Target, a Hint domain-containing protein from Thioclava: MEKQAATIVYGLDTAGGAQGVRSAEMVSAVAGIAQGAQIRTLEGDLPIEYLGPGDRIVTRSGMRVLRAVSVQQADRDVLCVTAGSIGHGRPQGPLYVGARTRLRVSGWRAEALYGAAEAEIEAARLCDGTLVQAVSGRSIYLYMLHFDAPETVFAEGVEVAAATVDQPAERA

Starting nanobody, numbered sequentially: DVQLQESGGGLVQAGGSLRLSCAASGSVSSFASMGWWRQAPGKEREFVARIYNDGNTVLADSVKGRFTISIDSAENTLALQMNRLKPEDTAVYYCFASRDEKYWGQGTQVTVSS

Nothing here is measured in a lab: every structure and outcome is a computed prediction.

## Mutant 1: position 56

The first substitution is asparagine 56 to histidine, in the binder's CDR2 loop. The starting design, the initial reference, has no reliable placement, so Asn56's contacts are unknown. The mutant's predicted affinity is about the same, and the reference stays. His56 rests against target Tyr10, to no evident benefit.

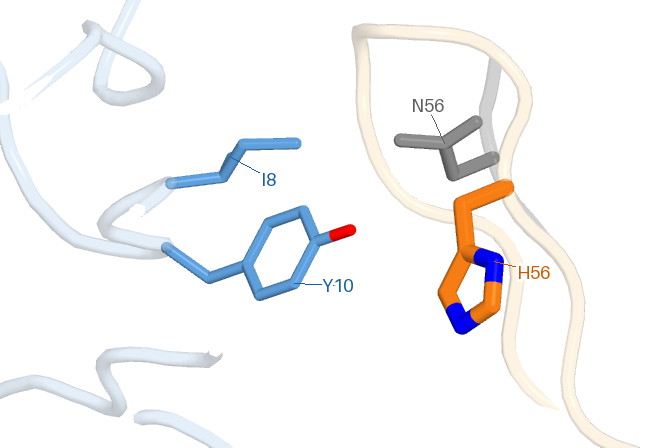
Asparagine 56 to histidine, with the old side chain gray, the new one orange, and target Ile8 and Tyr10 blue. Throughout, dashed lines are the polar contacts of just the one model drawn; a bond that most other predictions lack is treated as absent in the text.

## Mutant 2: position 54

Aspartate 54 to leucine changes another CDR2 residue whose partners are undefined. The verdict is poorer predicted binding. This mutant also lacks a dependable pose, so contacts cannot explain the decline.

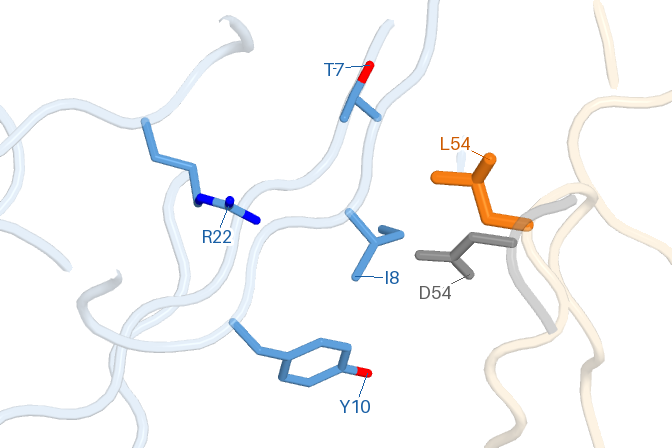
Aspartate 54 to leucine, with target Thr7, Ile8, Tyr10 and Arg22.

## Mutant 3: position 31

Phenylalanine 31 to tyrosine adds a hydroxyl in CDR1, where the old ring's contacts are likewise unknown. Bearing this substitution, the binder is predicted to bind more strongly and becomes the reference. Tyr31 makes no consistent contact with the target, so the benefit may be indirect, perhaps through the loop's shape.

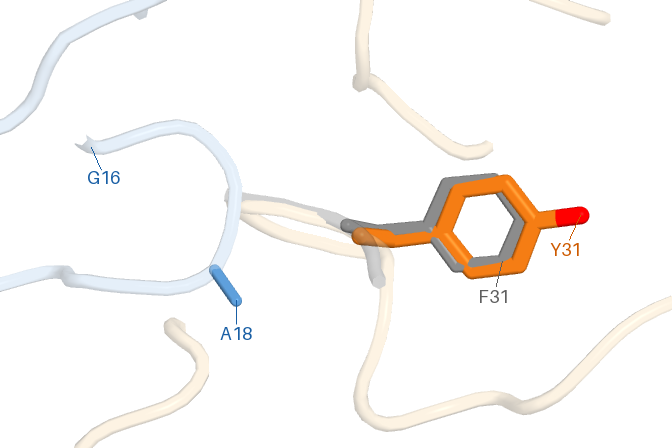
Phenylalanine 31 to tyrosine, with target Gly16 and Ala18.

## Mutant 4: position 32

Alanine 32 to aspartate puts a charge on a CDR1 residue that grazes target Gly11 and Leu12. Carrying it, the binder is modelled to bind far better, and the reference now holds both Tyr31 and Asp32. Asp32 only brushes target Tyr10, Gly11 and Pro53, while binder Arg99 gains a backbone-to-backbone hydrogen bond with target Asp13. Such light contact suggests that aspartate helps by settling the loops against the target.

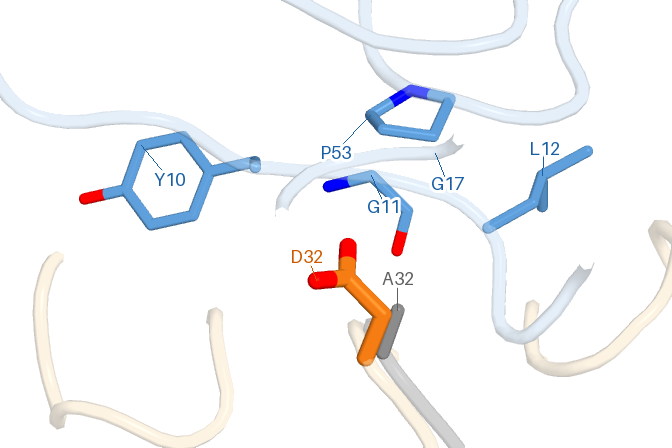
Alanine 32 to aspartate, with target Tyr10, Gly11, Leu12 and Pro53.

## Mutant 5: position 56

Asparagine 56 to histidine returns, now in a reference where Asn56 hydrogen-bonds to target Tyr10. This mutant underperforms the reference in predicted binding. His56 lies against Tyr10 without that bond, binder Asp54 loses its own bond and packing there, and binder Arg99 loses its link to target Asp13. A previously neutral substitution probably costs something now because there is an organized interface to disturb.

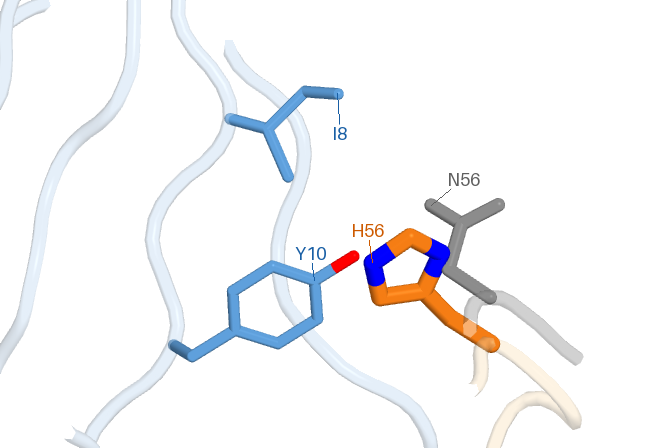
Asparagine 56 to histidine, with target Ile8 and Tyr10.

## Mutant 6: position 54

Aspartate 54 to glutamate lengthens a side chain that both hydrogen-bonds to target Tyr10 and rests against it. With glutamate present, the binder's hold is expected to loosen. Binder Glu54 and Asn56 both pack against Tyr10, but the hydrogen bond from position 54 disappears, as does binder Arg99's bond to target Asp13. Since the charge is unchanged, the extra methylene probably misplaces the carboxylate.

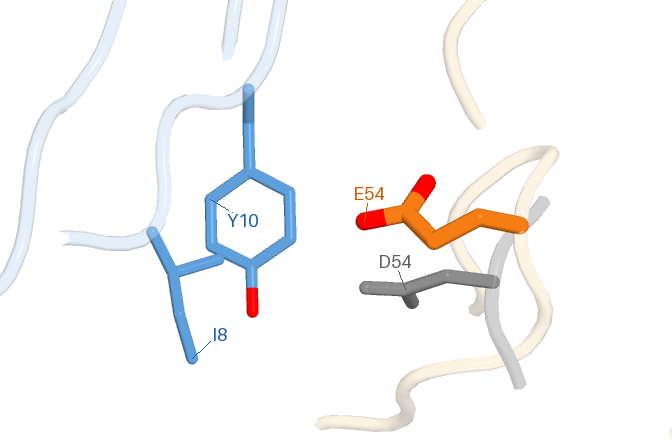
Aspartate 54 to glutamate, with target Ile8 and Tyr10.

## Mutant 7: position 50

Arginine 50 to lysine alters a CDR2 residue that salt-bridges to target Asp55, hydrogen-bonds to the backbone of target Tyr50 and lies against target Gly52. Predicted affinity is far lower than the reference's. Lys50 keeps both polar interactions and adds a salt bridge to target Glu43, but the Gly52 packing is gone and the binder sits differently. Arginine's broad, flat guanidinium group may set an orientation that charge alone cannot.

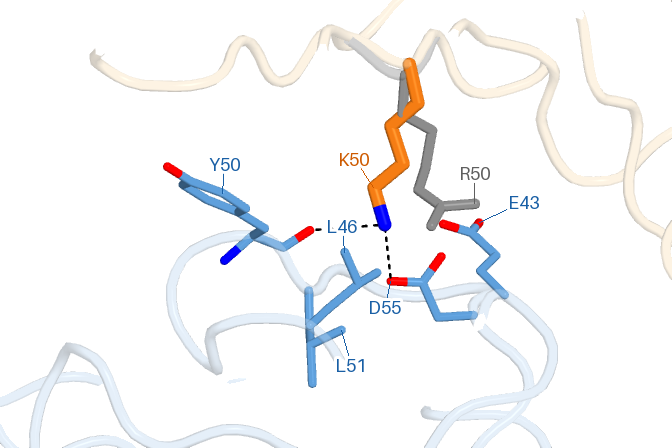
Arginine 50 to lysine, with the old binder laid onto the new pose beside target Glu43, Tyr50 and Asp55.

## Mutant 8: position 32

Aspartate 32 to tyrosine places a large ring where the reference lightly meets target Tyr10, Gly11 and Pro53. The result is much poorer predicted binding. No reliable pose emerges, possibly because the ring is too bulky for a site that accommodates alanine and prefers aspartate.

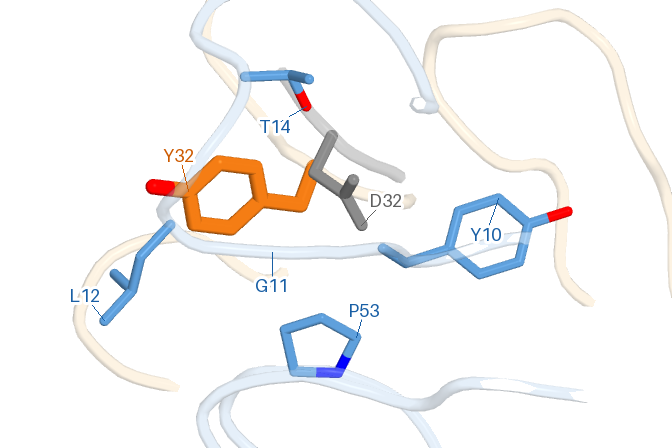
Aspartate 32 to tyrosine, with target Tyr10, Gly11, Leu12 and Pro53.

## Mutant 9: position 56

Asparagine 56 to alanine removes the amide that bonds to target Tyr10. With this substitution, the binder is computed to bind far less strongly. Ala56 still touches Tyr10, but binder Asp54 loses its grip on that residue, and binder Arg99 its bond to target Asp13. Histidine causes the same losses, suggesting that Asn56 helps to align its neighbours.

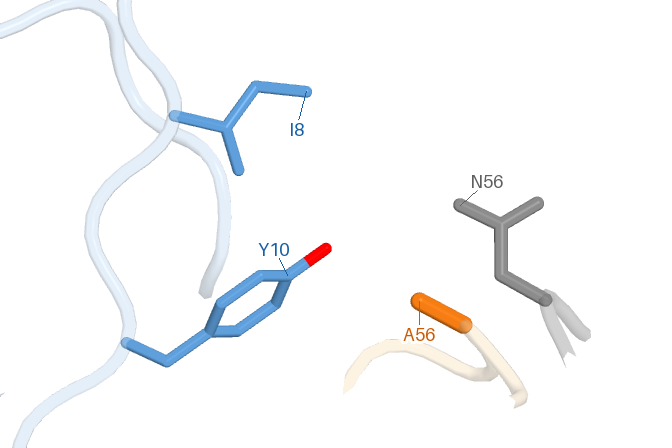
Asparagine 56 to alanine, with target Ile8 and Tyr10.

## Mutant 10: position 52

Tyrosine 52 to glutamate replaces a CDR2 ring that leans on target Tyr10. Carrying glutamate, the binder is predicted to bind far worse than the reference. It can no longer be placed with confidence, plausibly because a flexible, charged chain is a poor substitute for ring-against-ring packing.

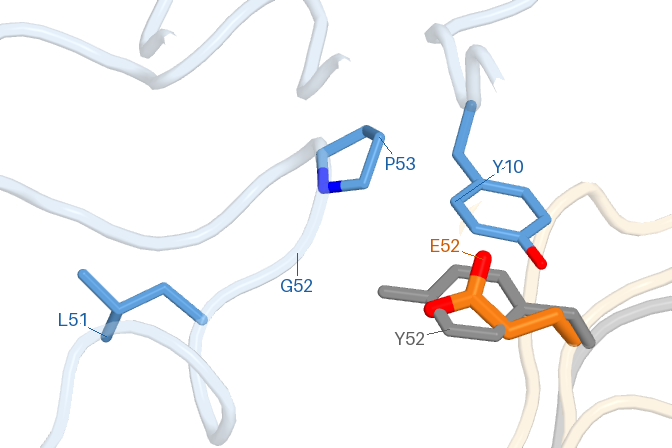
Tyrosine 52 to glutamate, laid onto the earlier design's pose beside target Tyr10, Leu51, Gly52 and Pro53.

## Mutant 11: position 100

Aspartate 100 to glutamine neutralizes a CDR3 residue that skims target Leu12, Asp13 and Arg67. The mutant falls short of the reference in modelled binding. Gln100 just reaches target Thr14, and binder Arg45 gains a salt bridge to target Glu43. However, binder Asp54 loses its bond and packing with target Tyr10, and binder Arg99 its bond to target Asp13, so the effect appears to spread across the interface.

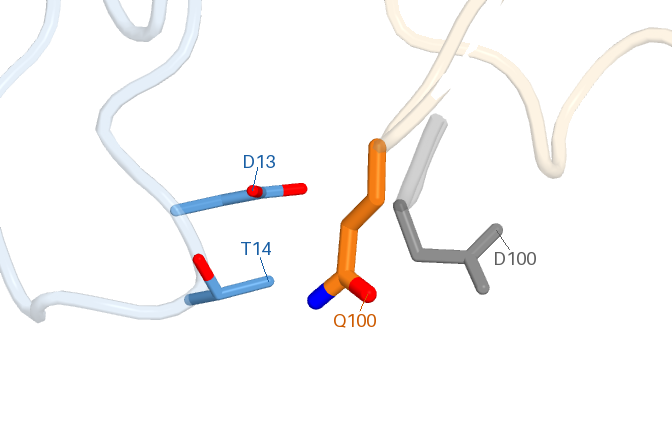
Aspartate 100 to glutamine, with target Asp13 and Thr14.

## Mutant 12: position 100

Aspartate 100 to leucine makes the same lightly engaged position hydrophobic. With leucine in place, the hold on the target is expected to loosen greatly. Leu100 skims the same residues as aspartate, so the contacts do not explain the drop. Both replacements remove a negative charge, which may be useful near target Arg67.

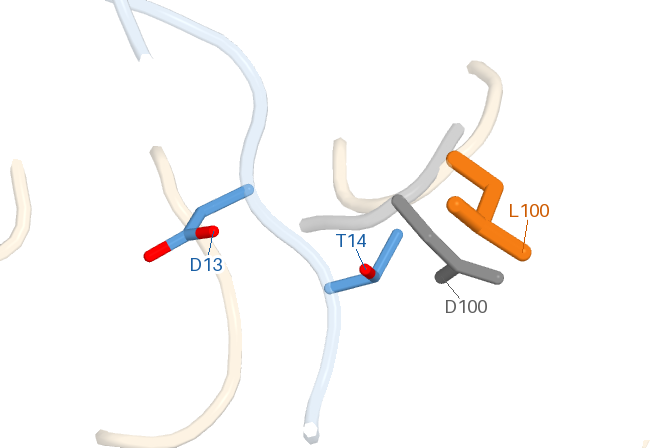
Aspartate 100 to leucine, with target Asp13 and Thr14.

## Mutant 13: position 52

Tyrosine 52 to isoleucine exchanges the ring against target Tyr10 for a branched aliphatic chain. Relative to the reference, computed affinity is far lower. The mutant has no trustworthy pose, which suggests that hydrophobicity alone is insufficient here and that a flat ring matters.

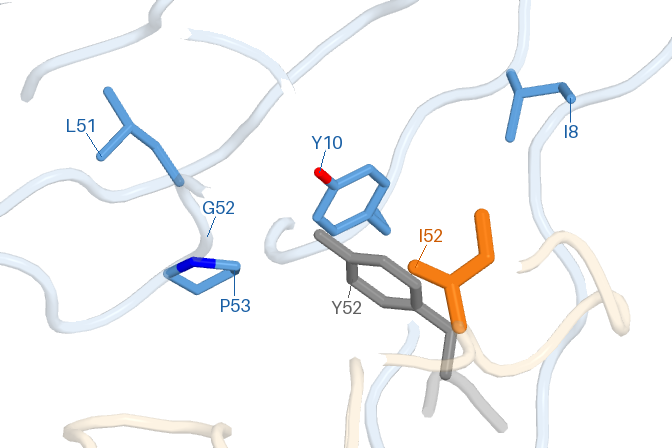
Tyrosine 52 to isoleucine, with target Ile8, Tyr10, Leu51, Gly52 and Pro53.

## Mutant 14: position 54

Aspartate 54 to glycine removes the side chain that bonds and packs with target Tyr10. The prediction is poorer binding. Gly54 makes only glancing contact with target Gln19, and binder Arg99 loses its bond to target Asp13. Taken with leucine and glutamate, this points to a need for a short polar side chain.

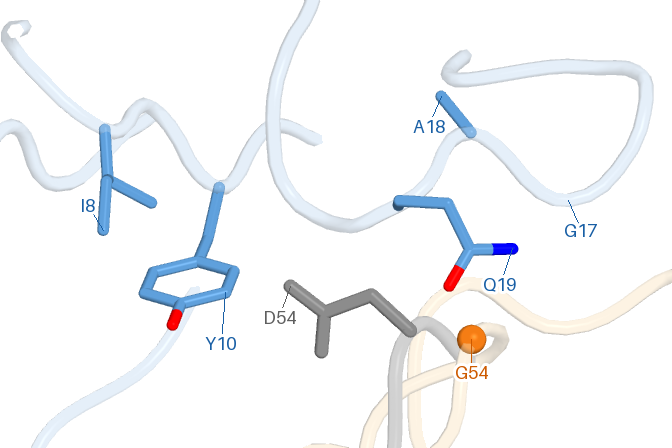
Aspartate 54 to glycine, with target Ile8, Tyr10 and Gln19.

## Mutant 15: position 52

Tyrosine 52 to aspartate puts a short acid in place of the ring that meets target Tyr10. Bearing it, the binder is expected to bind much less strongly. Again no dependable pose forms, consistent with the loss of aromatic packing that glutamate and isoleucine also entail.

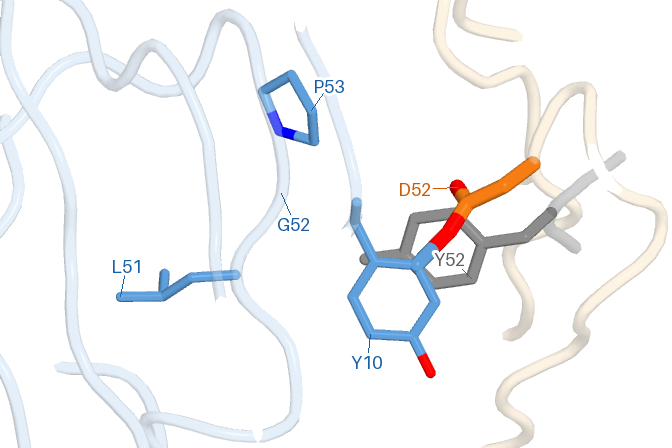
Tyrosine 52 to aspartate, with target Tyr10, Leu51, Gly52 and Pro53.

## Mutant 16: position 52

Tyrosine 52 to phenylalanine takes the hydroxyl off the ring beside target Tyr10. Carrying this substitution, the binder is predicted to bind better and becomes the reference. Phe52 stays against Tyr10 while the pose shifts. Binder Asp32 now packs against target Pro53, and binder Val58 against target Glu49. Binder Arg99 moves its backbone bond from target Asp13 to target Gly54, and binder Asp61 loses a backbone hydrogen bond to target Tyr50. The ring appears to be the essential part, and shedding the hydroxyl may let the binder seat more favorably.

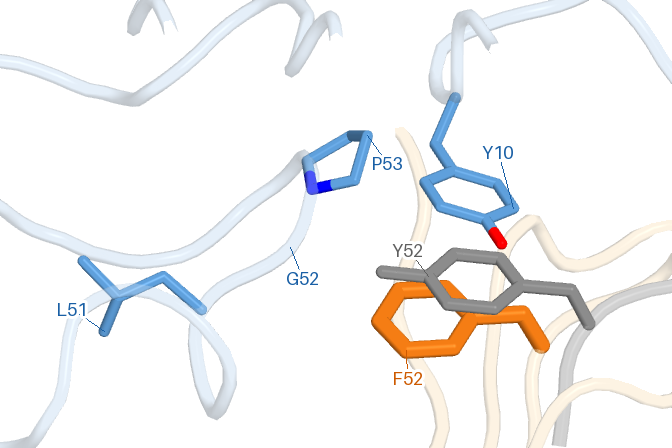
Tyrosine 52 to phenylalanine, with target Tyr10, Leu51, Gly52 and Pro53.

## Mutant 17: position 98

Serine 98 to threonine adds a methyl group to a CDR3 residue that hydrogen-bonds to the backbone of target Pro53. This mutant trails the reference by a wide margin in predicted binding. Thr98 keeps the bond, binder Phe52 gains packing with target Gly52, and binder Asp61 regains its bond to target Tyr50. However, binder Arg99 loses its backbone bond to target Gly54, perhaps because the branched side chain displaces the adjoining backbone.

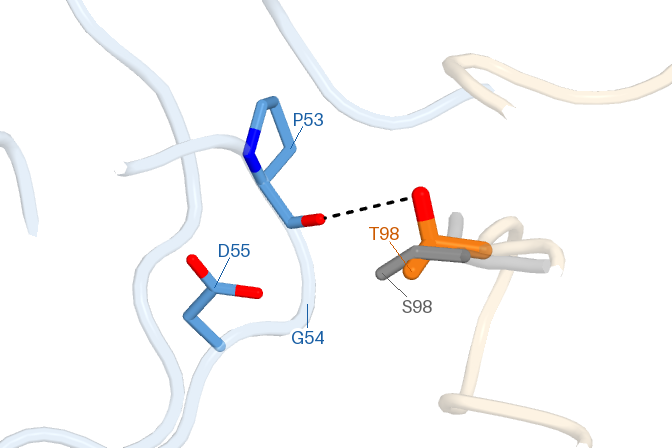
Serine 98 to threonine, with target Pro53, Gly54 and Asp55.

## The resulting design

Mutant 16 is the best overall and is predicted to bind far better than the start, with a confidently modelled interface. It combines phenylalanine 31 to tyrosine, alanine 32 to aspartate and tyrosine 52 to phenylalanine.

Final sequence: DVQLQESGGGLVQAGGSLRLSCAASGSVSSYDSMGWWRQAPGKEREFVARIFNDGNTVLADSVKGRFTISIDSAENTLALQMNRLKPEDTAVYYCFASRDEKYWGQGTQVTVSS

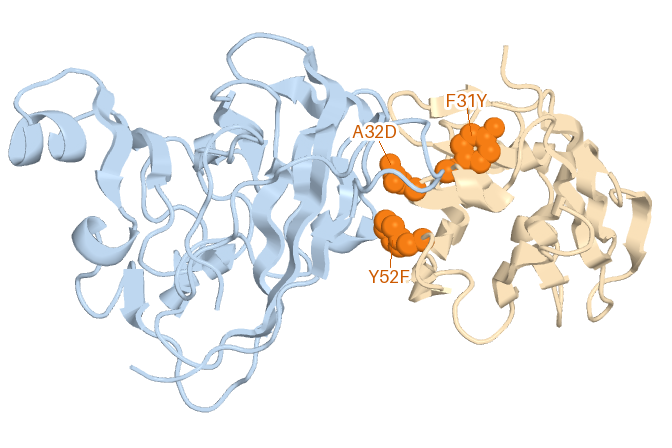
The whole final complex, with the target pale blue, the binder pale orange and the side chains that differ from the start as orange spheres.

## What this target wants

The predictions favor a binder that engages both target Tyr10 and the target stretch from Glu49 to Asp55. Around Tyr10, they favor an aromatic ring at binder position 52, preferably phenylalanine, with the short hydrogen-bonding side chains of Asp54 and Asn56 alongside.

On the other patch, they favor arginine at binder position 50, spanning target Tyr50, Gly52 and Asp55. Binder position 98 does better as a small serine, bonded to target Pro53, with binder Arg99 pairing its backbone with target Gly54. Binder Tyr31, Asp32 and Asp100 are also preferred, although direct contacts explain little of their value.

Further modelled support comes from binder Trp37 against target Glu43 and Leu46, binder Phe47 and Val58 against target Tyr50, and a salt bridge from binder Lys102 to target Asp55. No mutant tests these positions.

In the binder, the predictions argue against non-aromatic residues at 52, lysine at 50, a bulky ring at 32, branching at 98, loss of the charge at 100, and replacements at 54 or 56 that give up hydrogen bonding to target Tyr10. Even conservative substitutions can carry a large predicted cost, so side-chain length and shape deserve as much care as charge.